# Tuning an antibody against an acyl-CoA thioester hydrolase

The starting design is an antibody Fv that sits against an acyl-CoA thioester hydrolase from Hyphomicrobiales, with its heavy chain at the C-terminal end of the sequence shown.

Target: MSGLVTFVGVAHPWMCDVMGHMNVRHYAAMFDDASFQLLGHIAGKIPDAGFGWADMRSTTEYKREVQAGDLLTIRSHVVKIGRSSLTFRQTMVGSLDGELRAVNETTTVHFDQVARRSMPLEPEMRVRAEQLLAE

Starting design: VH: DVQLVESGGGLVQPGGSLRLSCTVSGITYRSNAITWVRQAPGKGLEYIGYITNSGSTRYADSVKGRFTISKDTSKNTVYLQMNSLRAEDTAVYYCARDRRALSALDLWGQGTLVTVSS VL: DIQMTQSPSTLSASVGDRVTITCQSSQNNNDDGSVSWYQQKPGKAPKLLIYWDKTLQSGVPSRFSGSGSGTEFTLTISSLQPDDFATYYCAGREFGKPITFGQGTKLEIK

The two are predicted to dock like this:
């Protein structure tokens, strides 16, 4: 299994429609939580008034329905390291069967919140991101 | 400390074959590649090809089809198999650690000389 | 692939001089593109000096600096030392793609 475990959770019945399938807004919320875990690991700190991450693009592919009661695991890995940006891929699987449910790929930018512009990744962020690169 | 040591250079006739080795010692980052670079006498540096930890390879057009890069992870060794050698392949061959986070070659071996001559 | 054109091919200078070496890339760098700089002494392997255009590699003296954007990149040595007489190469790269070297600049003692 490649990638850092960035989310573990349950598809509760209240997240699901009348057919028992998890609504897409909950996939988005779970991927967002996973991204916070990944970026926190890479940055070694959480965003503050001076820096943050600004998502530039996020794409989700839904491969298989998530049923009410399903146990879910997201693993995240880095696919590209730019001057100021990171692109990462997040894979949601069933925790018990390992079968793919959805894949998210997001490009985010290291962001100076005071100046309101991008800024280069710090050297330590590059080292930690490199350790999470997919082969 | 990480060190790279090339070996296997020597004299070979045109049309011949030679296999170079690059032995990696010390701790290697999981996502690093090994890149081969050559330097003809009195000339500049020329990229040849690379191999990633997963075994993916890329080659310069000048050697594509003639050179093959492989690895033996049990021996921490990367190989450059050179076939159909030509006089213009005469060079010092370096292996280098290709740090994807730096987008640069941060550690180089000492090089091994390959001479292709009748 | 990026092509890197380096100038001058040879540069003569004295100890204490400020020297500048220039590289032109064949295409505008974007967030993925980077320039790195290498020093090579006769009979030795190249040594990385600068990566991501201007970030100094660990252990490299602060008299070395990189700058540039777009298609033009420079290596500057602020006060030349005897140990700095060598050949210098720039290299261009997009993430995940092959590295491409400039032709080199031989820095000679005047």
């Amino acid at each position: 299994m490649s990638g850092l475990v960035t989310f573990v959770g349950v598809a509760h019945p209240w997240m699901c429609d009348v057919m028992g399938h998890m609504n897409v807004r909950h996939y988005a919320a779970m991927f967002d939580d996973a991204s916070f875990q990944l970026l926190g690991h890479i940055a070694g700190k959480i965003p503050d008034a001076g820096f943050g991450w600004a998502d530039m693009r996020s794409t989700t592919e839904y491969k298989r329905e998530v049923q009410a009661g399903d146990l879910l695991t997201i693993r995240s890995h880095v696919v590209k390291i730019g001057r100021s940006s990171l692109t990462f891929r997040q894979t949601m699987v069933g925790s018990l069967d390992g079968e793919l449910r959805a894949v998210n790929e997001t490009t985010t930018v290291h962001f100076d919140q005071v100046a309101r512009r991008s800024m280069p990744l710090e050297p330590e962020m590059r080292v930690r991101a490199e350790q999470l690169l997919a082969e | 400390d990480v060190q790279l040591v090339e070996s296997g250079g020597g004299l070979v006739q045109p049309g011949g074959s030679l296999r170079l080795s690059c032995t990696v010692s010390g701790i290697t980052y999981r996502s690093n590649a090994i890149t081969w670079v050559r330097q003809a006498p009195g000339k500049g540096l020329e990229y040849i090809g690379y191999i990633t930890n997963s075994g993916s390879t890329r080659y310069a057009d000048s050697v594509k089809g003639r050179f093959t890069i492989s690895k033996d992870t049990s021996k921490n060794t990367v190989y450059l198999q050179m076939n159909s050698l030509r006089a213009e392949d005469t060079a010092v061959y370096y292996c280098a650690r290709d740090r994807r986070a730096l987008s640069a070659l941060d550690l180089w071996g000492q090089g091994t000389l390959v001479t292709v001559s009748s | 692939d990026i092509q890197m054109t380096q100038s001058p091919s040879t540069l003569s200078a004295s100890v204490g001089d400020r020297v500048t070496i220039t590289c032109q890339s064949s295409q505008n760098n974007n967030d993925d593109g980077s320039v790195s700089w290498y020093q090579q002494k006769p009979g030795k392997a190249p040594k990385l000096l600068i990566y991501w255009d201007k970030t100094l590699q660990s252990g490299v003296p602060s008299r070395f600096s990189g700058s540039g954007s777009g298609t033009e990149f420079t290596l500057t040595i602020s006060s030349l030392q005897p140990d700095d007489f060598a050949t210098y190469y720039c290299a261009g790269r997009e993430f995940g793609k092959p590295i491409t070297f400039g032709q080199g600049t031989k820095l000679e003692i005047k």

The prefixes H: and L: mark the antibody's heavy and light chains, and unprefixed residues belong to the target. Numbering is sequential along each chain and follows no antibody scheme.

The heavy chain meets Arg126 and Glu130 on a helix, and Leu133 to Glu135 in the tail beyond. The light chain covers Lys80 to Ser85, where two strands join through a loop bearing Arg83. All structures and binding effects described here come from computation, not measurement. Each mutant is built from, and compared with, the best design so far, called the parent sequence.

## H:Arg99 to Asp

Problem: H:Arg99, in CDR-H3, forms a salt bridge with Glu130. What happens when Asp reverses its charge?

Solution: The mutant is predicted to bind more weakly and is set aside. Its pose is uncertain, but losing the salt bridge is a likely cause.

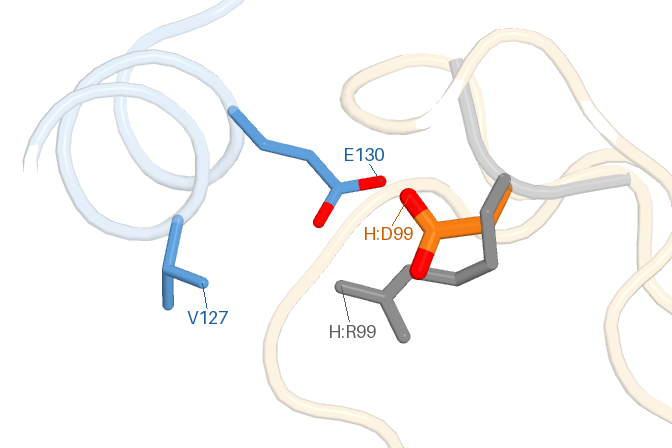
H:Arg99 to Asp, overlaid on the parent's pose near Val127 and Glu130, with the old side chain gray, the new one orange and target residues blue. Dashes in these pictures mark polar contacts in a single prediction; the text follows the consensus of the predictions, so the two can differ.

## H:Arg99 to Tyr

Problem: Tyr is large, neutral and able to donate a hydrogen bond. How does it fare in place of H:Arg99, opposite Glu130?

Solution: Predicted binding is much weaker, so Arg stays. No reliable pose emerges. Since Tyr does worse than Asp, charge repulsion alone cannot explain this position.

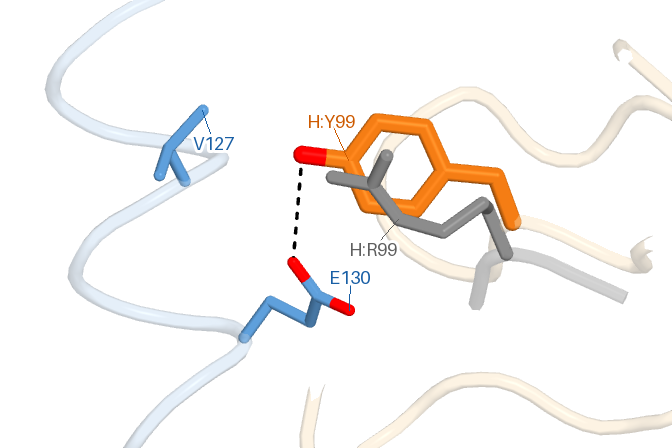
H:Arg99 to Tyr, beside Val127 and Glu130.

## L:Asp31 to Tyr

Problem: L:Asp31, in CDR-L1, rests against Gly82 and Arg83, hydrogen-bonding to Ser85 and the backbones of Arg83 and Ser84. What does Tyr do here?

Solution: This mutant is predicted to bind far more weakly and is dropped. Its placement is unresolved, but a bulky ring probably cannot reproduce Asp's close polar fit against the loop.

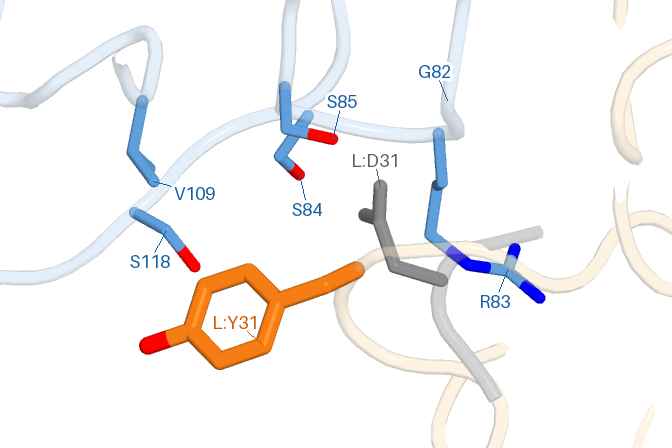
L:Asp31 to Tyr, with Gly82, Arg83, Ser84 and Ser85.

## H:Ala101 to Gln

Problem: H:Ala101, in CDR-H3, lies against Arg126 and Glu130. How does a longer, polar Gln suit these charged neighbors?

Solution: Ala stays, because the mutant is predicted to bind much more weakly. There is no dependable pose, though Gln may simply lack room against the helix.

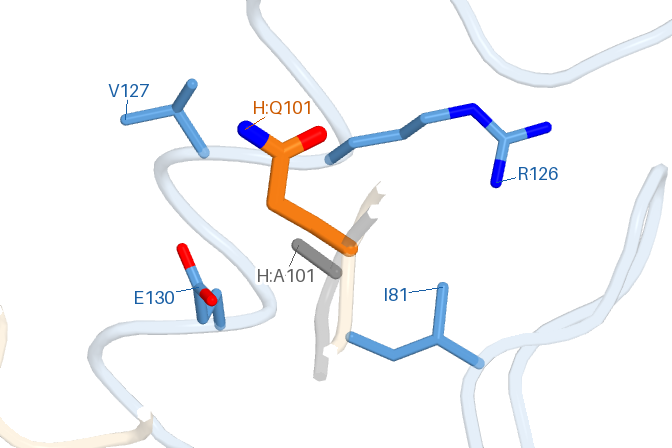
H:Ala101 to Gln, among Ile81, Arg126, Val127 and Glu130.

## L:Phe95 to Leu

Problem: L:Phe95, in CDR-L3, touches Lys80 and Ile81. What follows from trading its ring for Leu?

Solution: Predicted binding is about the same, and the parent sequence stands. Leu keeps only the Lys80 contact. The heavy chain loses hydrogen bonds to Glu130, Ala134 and Glu135 and gains one to Val79. A smaller hydrophobic group seems adequate here.

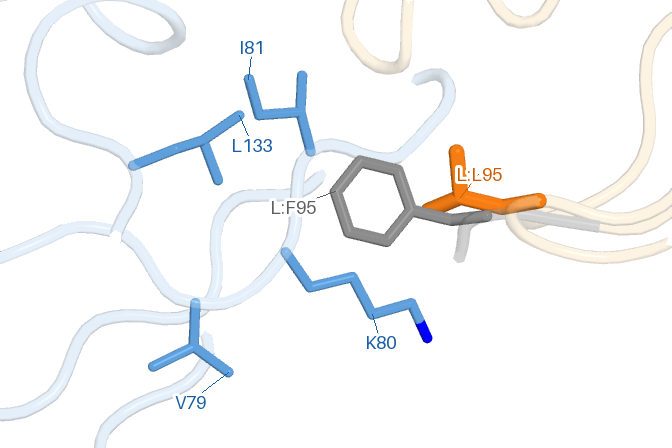
L:Phe95 to Leu, with Val79, Lys80, Ile81 and Leu133.

## H:Asn53 to Ala and L:Asp32 to Pro

Problem: H:Asn53, in CDR-H2, touches Glu135, while L:Asp32, in CDR-L1, forms a salt bridge with Lys80. What if they become Ala and Pro, respectively?

Solution: The double mutant is predicted to bind far more weakly, and neither mutation is kept. Its pose is unclear. Pro removes a charge and may distort CDR-L1, but the two effects cannot be separated.

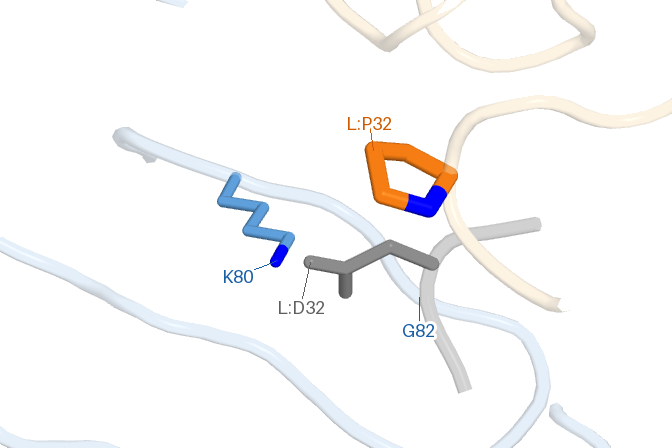
L:Asp32 to Pro, near Lys80 and Gly82.

## H:Arg30 to Lys and H:Arg100 to Ile

Problem: H:Arg30, in CDR-H1, only grazes the target. H:Arg100, in CDR-H3, lies on Leu133, hydrogen-bonds to the Ala134 backbone and pairs with Glu135. How do Lys and Ile, respectively, compare?

Solution: Together they weaken predicted binding, so both arginines remain. H:Lys30 makes no lasting contact, and H:Ile100 retains only Leu133. The lost polar contacts are a plausible cause, although neither mutation is tested alone.

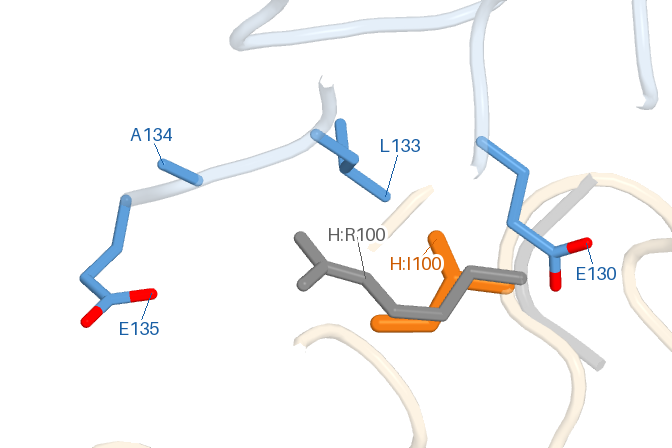
H:Arg100 to Ile, with Glu130, Leu133, Ala134 and Glu135.

## L:Asp31 to His

Problem: L:Asp31 hydrogen-bonds along Arg83 to Ser85. What about His, a smaller and more polar ring than Tyr?

Solution: It too is predicted to bind much more weakly and is discarded. The model settles on no clear pose. Both substitutions suggest a need for Asp's compact shape, its charge, or both.

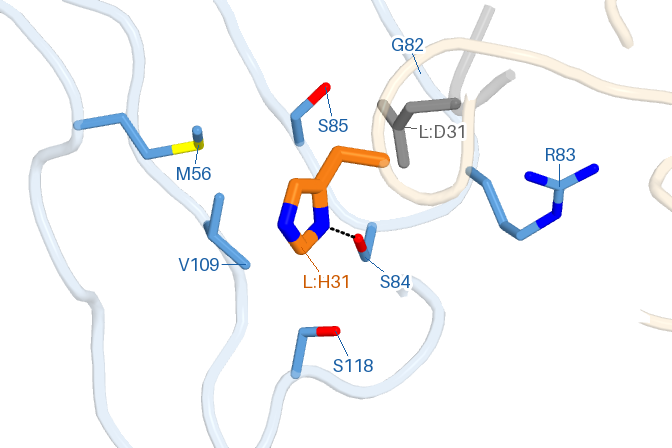
L:Asp31 to His, with Gly82 through Ser85 and nearby target residues.

## H:Ser103 to Arg

Problem: H:Ser103, in CDR-H3, has no consistent contact with the target. What does a long, positive Arg change?

Solution: The mutant is predicted to bind more tightly and becomes the parent sequence. H:Arg103 hydrogen-bonds to the Ile81 backbone, apparently spanning a gap that Ser cannot. Meanwhile, H:Ser54 loses its hydrogen bond to Glu135, and L:Phe95 loses touch with Ile81.

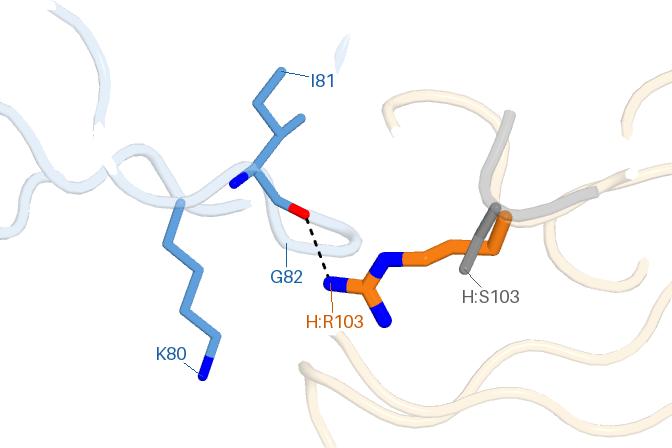
H:Ser103 to Arg, beside Lys80, Ile81 and Gly82.

## H:Arg99 to Thr

Problem: In the new parent sequence, H:Arg99 lies against Glu130 and pairs with its charge. How does a small, polar Thr perform?

Solution: Much weaker binding is predicted, and Arg is retained. The pose is in doubt, but Thr, like Asp and Tyr, cannot form the salt bridge, which suggests a shared cause.

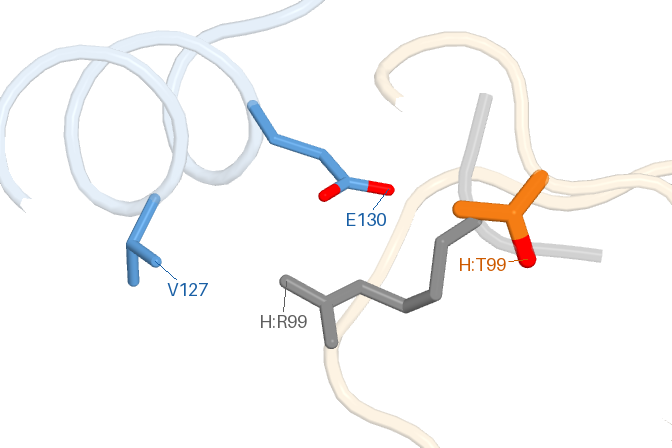
H:Arg99 to Thr, near Val127 and Glu130.

## L:Phe95 to Lys

Problem: L:Phe95 now rests on Val79 and Lys80. What is the effect of Lys, a flexible chain with a charged tip?

Solution: This mutant is predicted to bind far more weakly and goes no further. L:Lys95 still touches Lys80 but brings two positive charges close, so repulsion is likely. The Val79 contact also disappears, as does the hydrogen bond from H:Ser31 to Glu130.

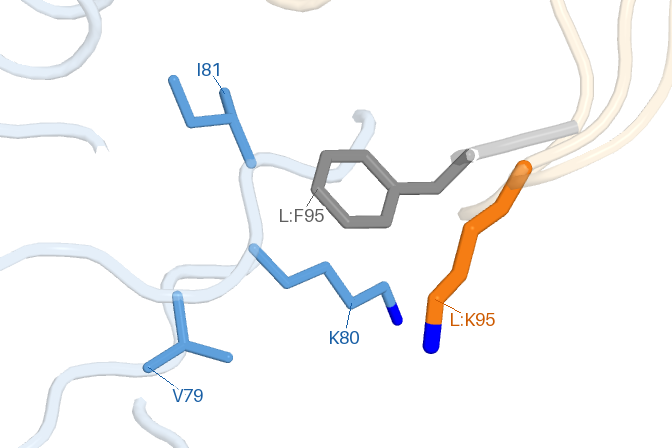
L:Phe95 to Lys, with Val79, Lys80 and Ile81.

## L:Phe95 to Trp

Problem: What if the larger Trp takes the place of L:Phe95 against Val79 and Lys80?

Solution: Tighter binding is predicted, and Trp joins the parent sequence. It contacts Val79, Lys80, Ile81 and Leu133 and hydrogen-bonds to the Val79 backbone, while H:Ala101 gains contact with Ile81. The indole probably helps through its broader surface and its NH donor, which Phe and Leu side chains lack.

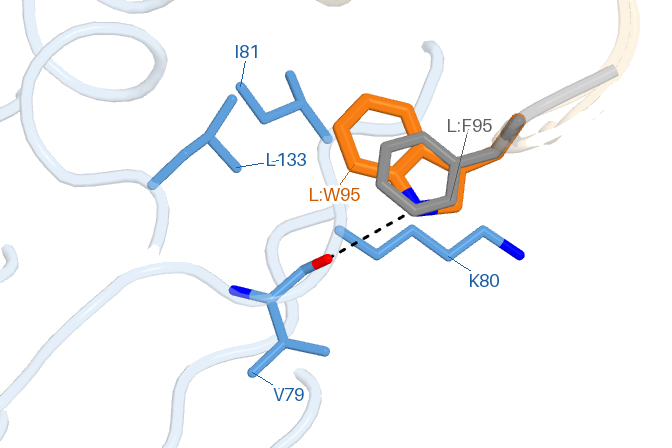
L:Phe95 to Trp, among Val79, Lys80, Ile81 and Leu133.

## L:Asn30 to Glu

Problem: L:Asn30, in CDR-L1, hydrogen-bonds through its backbone to Arg83. Does a negative Glu make a difference?

Solution: Predicted binding is essentially unchanged, so the mutation is not adopted. Glu keeps the backbone bond and adds no salt bridge, which may explain the indifference.

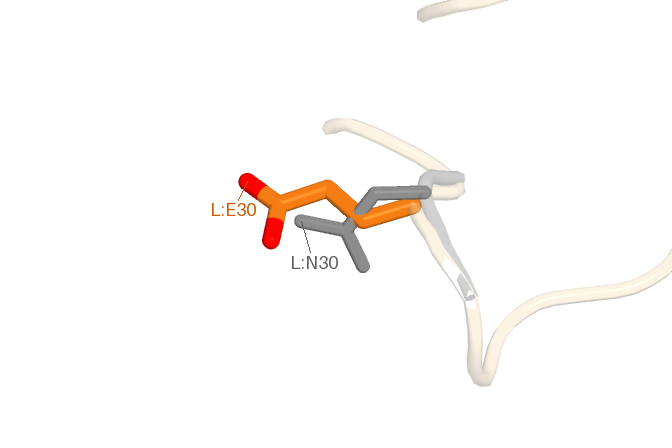
L:Asn30 to Glu, with no target residue near enough to draw.

## H:Ser54 to Asn

Problem: H:Ser54, in CDR-H2, now just brushes Glu135. What comes of the longer Asn?

Solution: The mutant is predicted to bind about as tightly as its parent, and Ser stays. Asn also only skims Glu135, seemingly adding nothing.

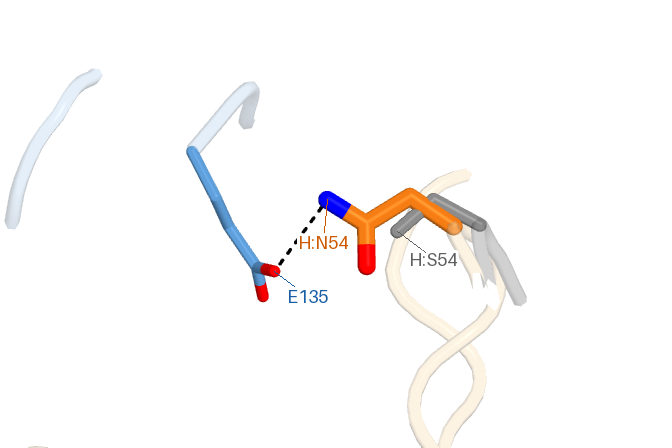
H:Ser54 to Asn, beside Glu135.

## L:Asn29 to Lys and L:Asn30 to Ser

Problem: In the parent sequence, both CDR-L1 asparagines hydrogen-bond to Arg83 through their backbones. What happens with L:Lys29 and L:Ser30?

Solution: The double mutant is predicted to bind more tightly, and both mutations are kept. Yet both backbone bonds vanish, L:Ser30 has no stable contact, and L:Lys29 sits near the like charge of Arg83. L:Asp31 loses its Gly82 contact and trades two hydrogen bonds to Arg83 for another, while L:Asp32 gains one to the Arg83 backbone. The loop may settle differently, but these contacts do not explain the gain, and neither mutation can be credited alone.

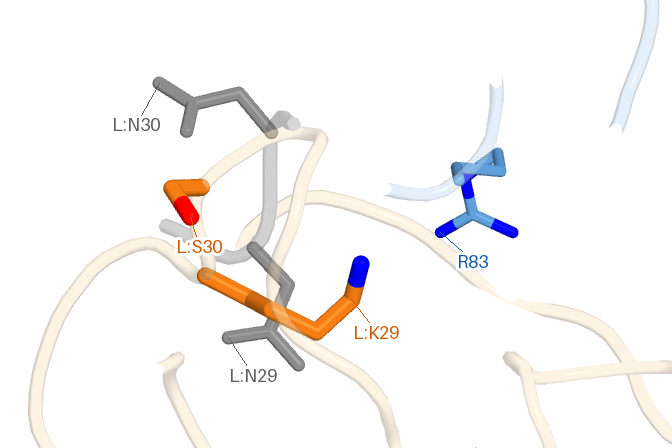
L:Asn29 to Lys and L:Asn30 to Ser near Arg83, with the previous binder overlaid on the new pose.

## The resulting design

The best design carries H:Ser103 to Arg, L:Phe95 to Trp, L:Asn29 to Lys and L:Asn30 to Ser. It is predicted to bind far more tightly than the starting design, with a confidently modelled interface.

Final design: VH: DVQLVESGGGLVQPGGSLRLSCTVSGITYRSNAITWVRQAPGKGLEYIGYITNSGSTRYADSVKGRFTISKDTSKNTVYLQMNSLRAEDTAVYYCARDRRALRALDLWGQGTLVTVSS VL: DIQMTQSPSTLSASVGDRVTITCQSSQNKSDDGSVSWYQQKPGKAPKLLIYWDKTLQSGVPSRFSGSGSGTEFTLTISSLQPDDFATYYCAGREWGKPITFGQGTKLEIK

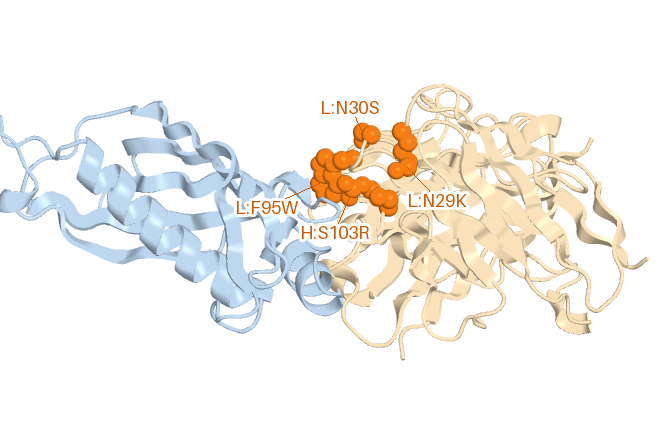
The final complex, with the target pale blue, the binder pale orange and side chains that differ from the start as orange spheres.

## What this target wants

Along the helix and tail, the predictions favor H:Arg99 paired with Glu130 and a small H:Ala101 tucked against Ile81, Arg126 and Glu130. H:Arg100 on Leu133 also looks worth keeping, though the evidence comes from a double mutant and its Glu135 salt bridge is absent from the final model.

Along the strand from Val79 to Ile81, they favor large side chains that can hydrogen-bond to the target's backbone: L:Trp95 and H:Arg103. Around Lys80 and Arg83, the favored design keeps compact L:Asp31, pairs L:Asp32 with Lys80 and L:Asp53 with Arg83, and lays L:Trp52 across Gly82, Arg83 and Arg126. The last two antibody residues are untested by mutation, and L:Lys29 and L:Ser30 are supported only as a pair.

The predictions argue against replacing H:Arg99, enlarging H:Ala101, putting a ring in place of L:Asp31, or setting a positive charge beside Lys80 where L:Trp95 sits.